The starting design was an 80-residue minibinder modelled as two helices joined by an acidic loop, both lying against its target, a gene transfer agent family protein from Pseudomonadota. All structures and binding effects described here were computed, and none were measured.

Target sequence: MEARHPSRVAIRREVQMASDATTFRTFFGDRERVLKLNPNLAMELERATGTGISTLSKRVFGAQFYYRDLTETIRLGLIGGGETPERAAELIRTYVTDRPLSEVVPLAAGVLSALMLGSKPDEATPDDA

Starting binder: QELEEELEELIRKSMIIMEEVMKEFSLLFDMMDDADDDDDDEETEEEIEELADEGQDLMAELMKIQREIQKLRAKIAKAQ

On the binder's first helix, Val21, Met22, Phe25 and Phe29 gathered around the target's Phe61. On the second, Met63 lay against the target's Phe24 and Pro106. Salt bridges linked the binder's Asp33, Asp57, Arg67 and Arg73 to the target's Lys58, Lys120, Glu32 and Glu103, respectively. Each design was made by mutating the best binder so far, called the parent, and was compared with it.

The first design had histidine in place of Gln66, which rested on the target's Pro106. The mutation seemed not to matter for predicted binding, so the parent stayed. Histidine only grazed the target's Phe27, Glu103 and Leu107, suggesting that a modest polar side chain could sit here without close packing.

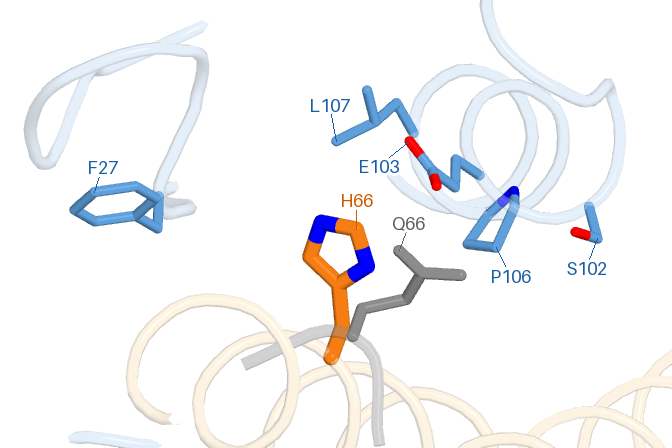
Histidine (orange) in place of Gln66 (gray), with the target's Phe27, Glu103, Pro106 and Leu107 in blue. Here and below, any dashes link polar atoms that lie close in one sampled model; the text follows the consensus of the predictions, so the two can differ.

Next came leucine in place of Ile11, isoleucine in place of Leu28 and proline in place of Met32. Ile11 had brushed the target's Ser102 and Glu103, Leu28 had packed against its Leu117, and Met32 had no consistent partner. Judged against the parent, the design conferred diminished predicted binding and was dropped. It could not be placed reliably on the target. Proline disrupts helical hydrogen bonding and was the natural suspect, though it was never tested alone.

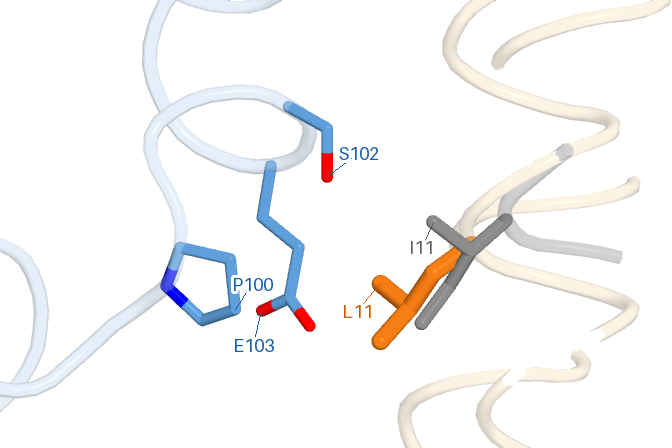
Leucine in place of Ile11, near the target's Pro100, Ser102 and Glu103.

Aspartate in place of Met15 was paired with methionine in place of Gln70. The old residues lay against the target's Ser102 and Phe27, respectively. Predicted affinity was maintained, and the parent stayed. Asp15 hardly reached Ser102, while Met70 kept the Phe27 contact, so neither original side chain appeared essential.

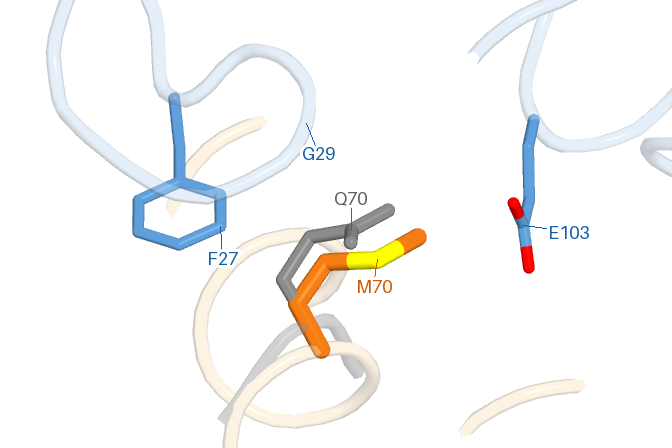
Methionine in place of Gln70, near the target's Phe27, Gly29 and Glu103.

Another design put phenylalanine in place of Leu28, a neighbour of the target's Leu117. Modelled engagement persisted about unchanged, and the mutation was not kept. The ring packed on the same leucine, apparently gaining nothing from its bulk. Elsewhere, the binder's Gln66 traded packing on the target's Pro106 for a hydrogen bond to the backbone of its Glu103.

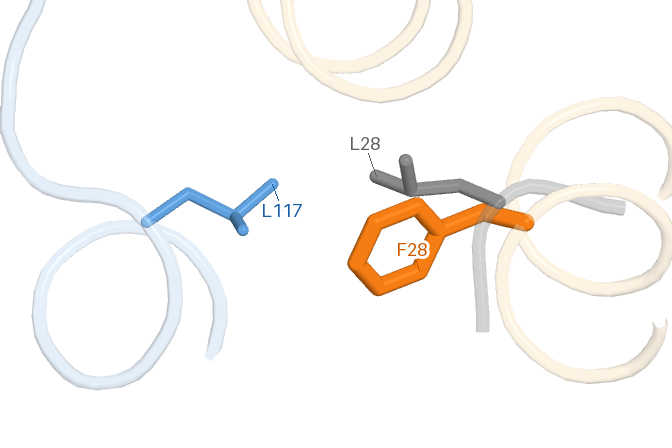
Phenylalanine in place of Leu28, beside the target's Leu117.

Phenylalanine in place of Met18 came with valine in place of Ala52. Met18 had covered the target's Val105 and Pro106, and Ala52 had just reached its Leu117. The pair seemed to hurt predicted binding and was discarded. Val52 now packed against Leu117, but Phe18 retained only Val105. A rigid ring may have fitted less well than flexible methionine, although either mutation could have been responsible.

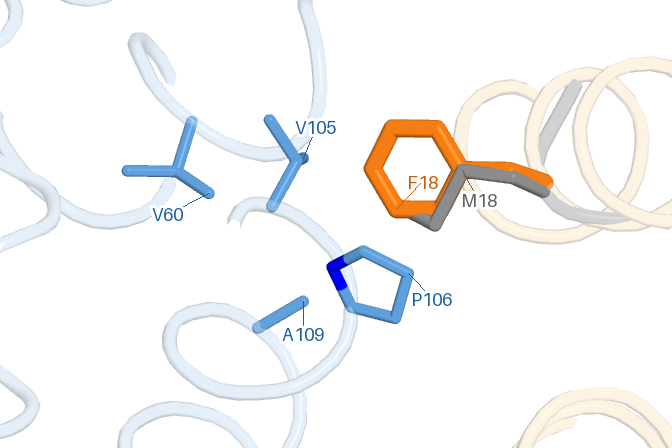
Phenylalanine in place of Met18, near the target's Val105, Pro106 and Ala109.

Then came leucine in place of Met59, which sat on the target's Ala109. This conferred improved predicted binding, and the design became the parent. Leucine kept that contact, and the binder's Met63 additionally reached the target's Leu107. A shorter, less flexible hydrophobic side chain may have let the second helix settle more snugly.

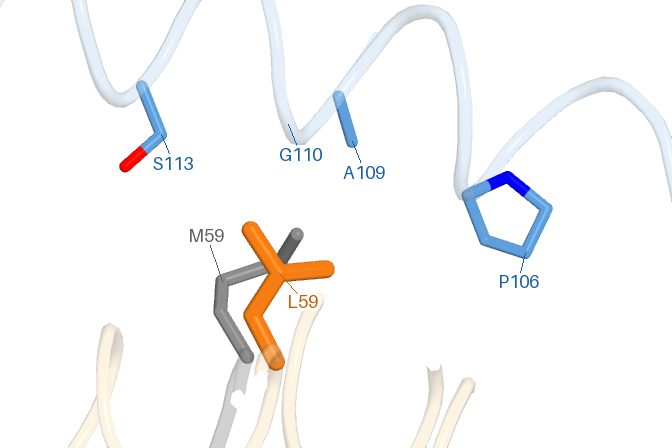
Leucine in place of Met59, near the target's Pro106, Ala109, Gly110 and Ser113.

The following design combined glutamate in place of Met32, glutamate in place of Asp53 and methionine in place of Gln66. In the parent, Met32 skimmed the target's Leu117, Asp53 formed a salt bridge with its Lys120, and Gln66 hydrogen-bonded to its Ser102 backbone. Predicted affinity worsened, so the parent stayed. Glu32 still skimmed Leu117, Glu53 lost the salt bridge, and Met66 packed on the target's Glu103 and Pro106 without the hydrogen bond. Either polar loss could have contributed.

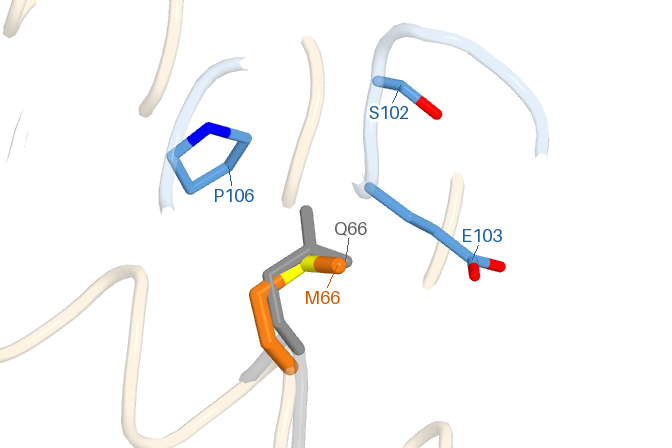
Methionine in place of Gln66, near the target's Ser102, Glu103 and Pro106.

Valine in place of Leu28 shortened a side chain that packed on the target's Leu117. Computed engagement held about steady, and the mutation was left behind. Valine scarcely reached Leu117, and the binder's Gln56 also lost its packing there. With both larger and smaller replacements tolerated, position 28 looked forgiving of size.

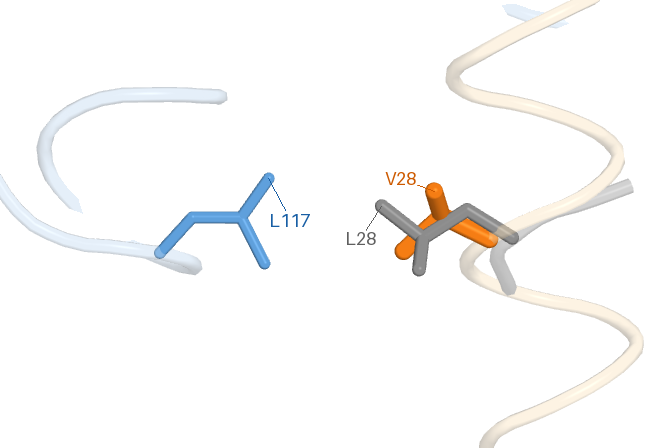
Valine in place of Leu28, beside the target's Leu117.

Phenylalanine in place of Arg73 removed a positive charge that paired with the target's Glu103 but also lay near its positive Arg99. This seemed to hurt predicted binding and was not kept. The ring found no lasting contact, suggesting that the salt bridge had been worth more than any repulsion cost.

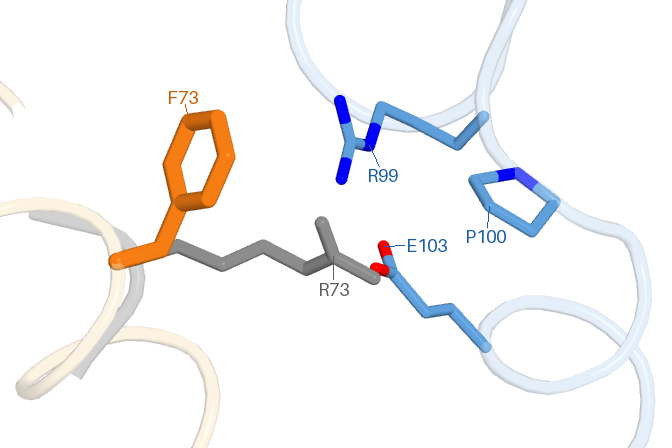
Phenylalanine in place of Arg73, near the target's Arg99, Pro100 and Glu103.

Serine in place of Met18, methionine in place of Phe25 and arginine in place of Leu59 were tried together. On the target, Met18 had touched Ser102, Val105 and Pro106, Phe25 had touched Phe61, Ser113 and Leu117, and Leu59 had touched Ala109. Against the parent, the design conferred greatly diminished predicted binding and was dropped. No dependable bound arrangement emerged. Shrinking a hydrophobic side chain, removing a ring and putting a charge on a nonpolar surface were all plausible causes.

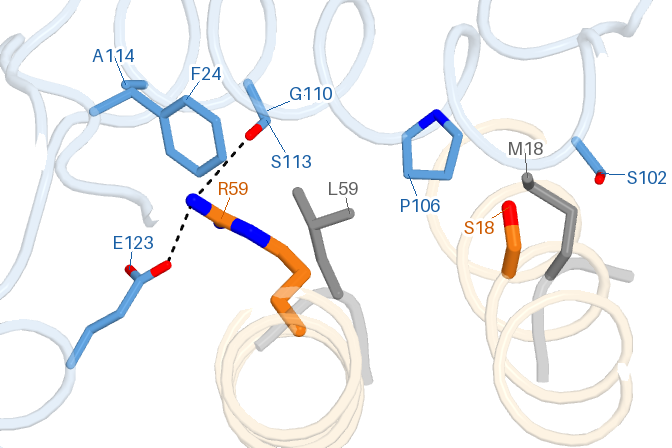
Arginine in place of Leu59 and serine in place of Met18, near the target's Ser102, Pro106, Gly110 and Ser113.

Next was alanine in place of Met22, which contacted the target's Phe61, Ala63 and Val105. Predicted affinity improved, making this the parent. Alanine only brushed Phe61, and the binder's Met18 lost its packing on the target's Ser102 and Pro106. The contacts did not explain the gain, though relief of crowding or alanine's strong helix preference might have helped.

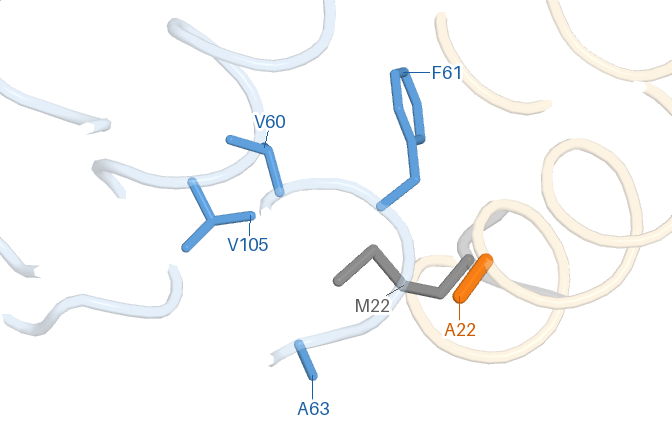
Alanine in place of Met22, near the target's Phe61, Ala63 and Val105.

Isoleucine in place of Met63 altered the residue lying across the target's Phe24, Pro106 and Leu107. Modelled engagement waned, and the parent stayed. Isoleucine touched the same residues, so the contacts offered no explanation. Its branch next to the backbone may have suited the helix or the site less well than methionine's long, pliable chain.

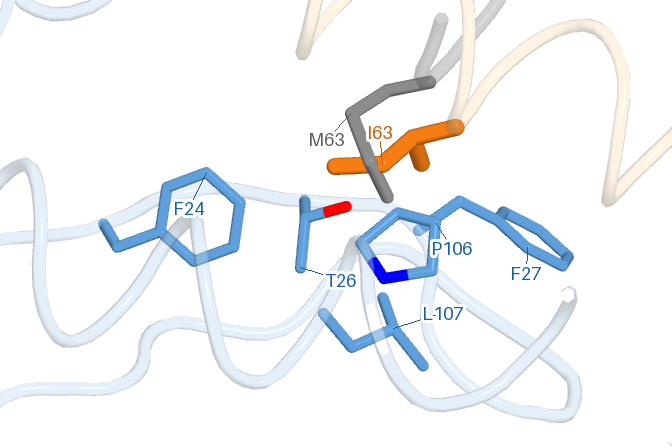
Isoleucine in place of Met63, near the target's Phe24, Pro106 and Leu107.

Tyrosine in place of Phe25 was combined with arginine in place of Lys64. Phe25 packed against the target's Phe61, Ser113 and Leu117, while Lys64 had no regular partner. The pair seemed to help predicted binding, and both were carried forward. Tyrosine preserved the packing and hydrogen-bonded to Ser113, as the binder's Gln56 lost its own bond to that serine. Arg64 made no stable contact, so tyrosine was the likelier contributor, though it was not isolated.

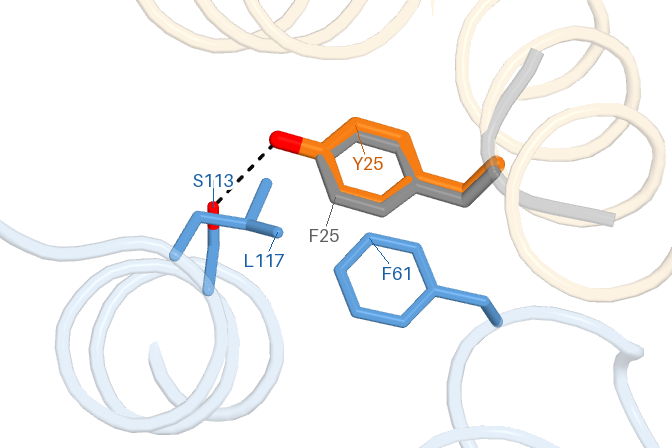
Tyrosine in place of Phe25, with the target's Phe61, Ser113 and Leu117.

Another design carried arginine in place of Glu9 on the first helix, with glycine in place of Asp39 and threonine in place of Asp41 in the loop. None of the old residues consistently touched the target. The mutations conferred no real change in predicted binding and were not kept. The replacements also stayed off the interface, which probably explained why the shift in charge mattered so little.

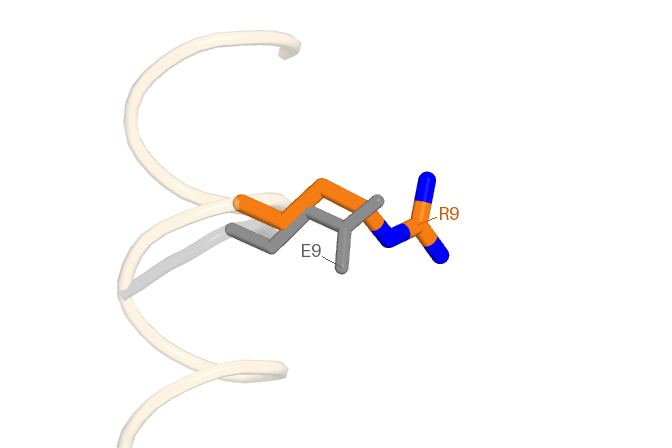
Arginine in place of Glu9, with no target residue close enough to draw.

Then came tyrosine in place of Gln66, which now packed on the target's Glu103 and Pro106 and hydrogen-bonded to its Ser102 backbone. Predicted affinity worsened sharply, and the parent stayed. Tyrosine lay against the target's Glu103 and Leu107, giving up both the hydrogen bond and Pro106. Since the smaller histidine had been tolerated in an earlier parent, bulk may have been much of the problem.

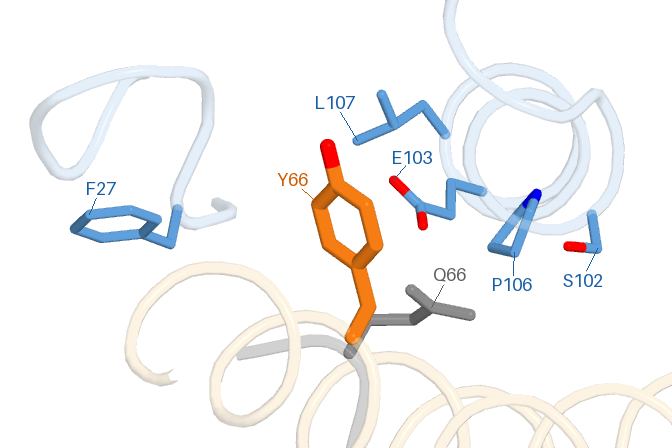
Tyrosine in place of Gln66, near the target's Ser102, Glu103, Pro106 and Leu107.

Leucine in place of Met18 was paired with isoleucine in place of Met63. These methionines rested on the target's Val105 and on its Phe24 and Pro106, respectively. Computed engagement waned, and the design was dropped. Leu18 only grazed the target's Ser102 and Val105, Ile63 kept its position's partners, and the binder's Gln66 lost its backbone hydrogen bond. Ile63 alone had already been unfavorable, leaving leucine's share uncertain.

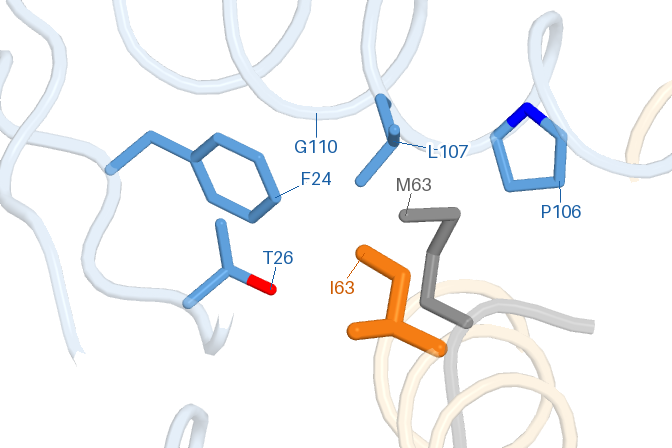
Isoleucine in place of Met63, near the target's Phe24, Thr26, Pro106 and Leu107.

Lysine in place of Gln56 changed a residue that packed on the target's Leu117 and Lys120 and hydrogen-bonded to its Gly118 backbone. This seemed not to matter for predicted binding, so the parent stayed. Lysine kept those contacts and added a bond to the Leu117 backbone, while the binder's Ile69 gained packing on the target's Glu103. A positive charge near Lys120 may have offset these additions.

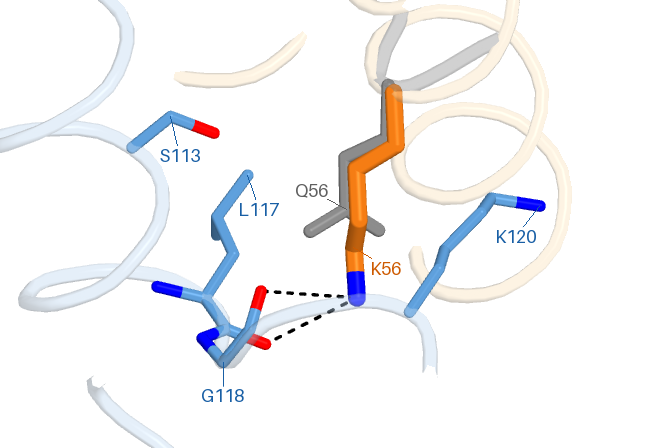
Lysine in place of Gln56, near the target's Leu117, Gly118 and Lys120.

Serine in place of Met63 shortened the side chain covering the target's Phe24 and Pro106. It conferred much weaker predicted binding than the parent and was discarded. Serine hardly reached Phe24, and the binder's Gln66 lost its bond to the target's Ser102 backbone. A small polar group probably left this hydrophobic patch unfilled.

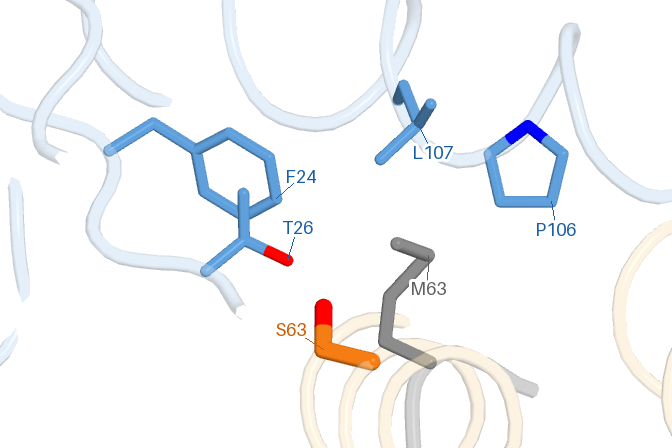
Serine in place of Met63, near the target's Phe24, Pro106 and Leu107.

Asparagine in place of Asp38, lysine in place of Arg67 and isoleucine in place of Ala74 came together. Only Arg67 had a steady contact, by now just packing on the target's Phe27. Predicted affinity improved, and all three were kept. Lys67 held Phe27 and formed a salt bridge with the target's Glu32, as arginine had at the start. Ile74 brushed the target's Gly29 and Asp30, Asn38 stayed clear, and the binder's Leu59 lost its packing on the target's Ala109. The salt bridge plausibly helped, but no mutation was tested separately.

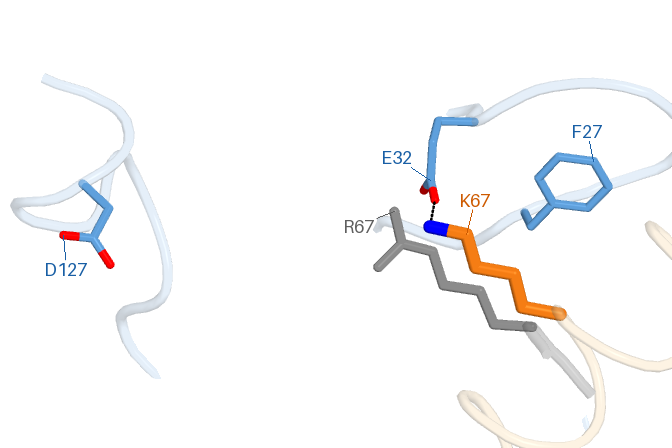
Lysine in place of Arg67, near the target's Phe27, Glu32 and Asp127.

That design was the best overall, with a confidently modelled interface and far better predicted binding than the start. It carried Ala22, Tyr25, Asn38, Leu59, Arg64, Lys67 and Ile74.

Final binder: QELEEELEELIRKSMIIMEEVAKEYSLLFDMMDDADDNDDDEETEEEIEELADEGQDLLAELMRIQKEIQKLRIKIAKAQ

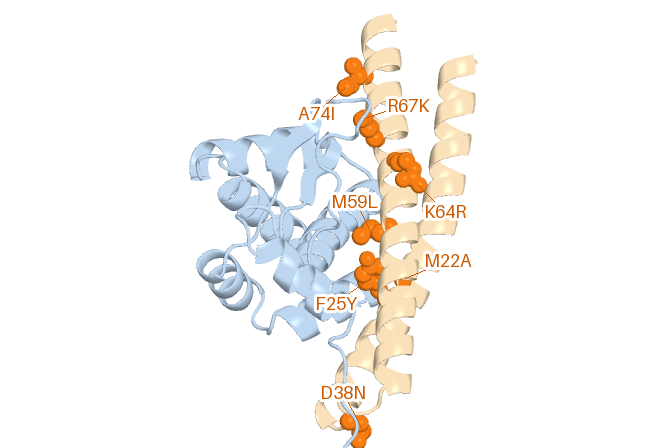
The final complex, with the target in pale blue, the binder in pale orange and the side chains that differ from the start as orange spheres.

For this target, the predictions favored hydrophobic packing from both helices, supported by polar pairings. On the first helix, that meant Val21, Tyr25 and Phe29 around the target's Phe61, with the tyrosine also hydrogen-bonding to its Ser113, and a small residue at binder position 22. Met18 stayed on the target's Val105, though its replacements were only tried in combination. On the second helix, the predictions favored leucine at 59, methionine at 63 over the target's Phe24 and Pro106, a modest polar residue at 66, and positive side chains at 67 and 73 facing the target's Glu32 and Glu103. The binder's Asp33 and Asp57 paired with the target's Lys58 and Lys120 in both the starting and final designs but were never varied.

Binder positions 28 and 56 and the tested loop sites allowed some latitude. The predictions argued against serine or isoleucine at 63, tyrosine at 66 and phenylalanine at 73, and less conclusively against proline within the first helix or a charge at 59.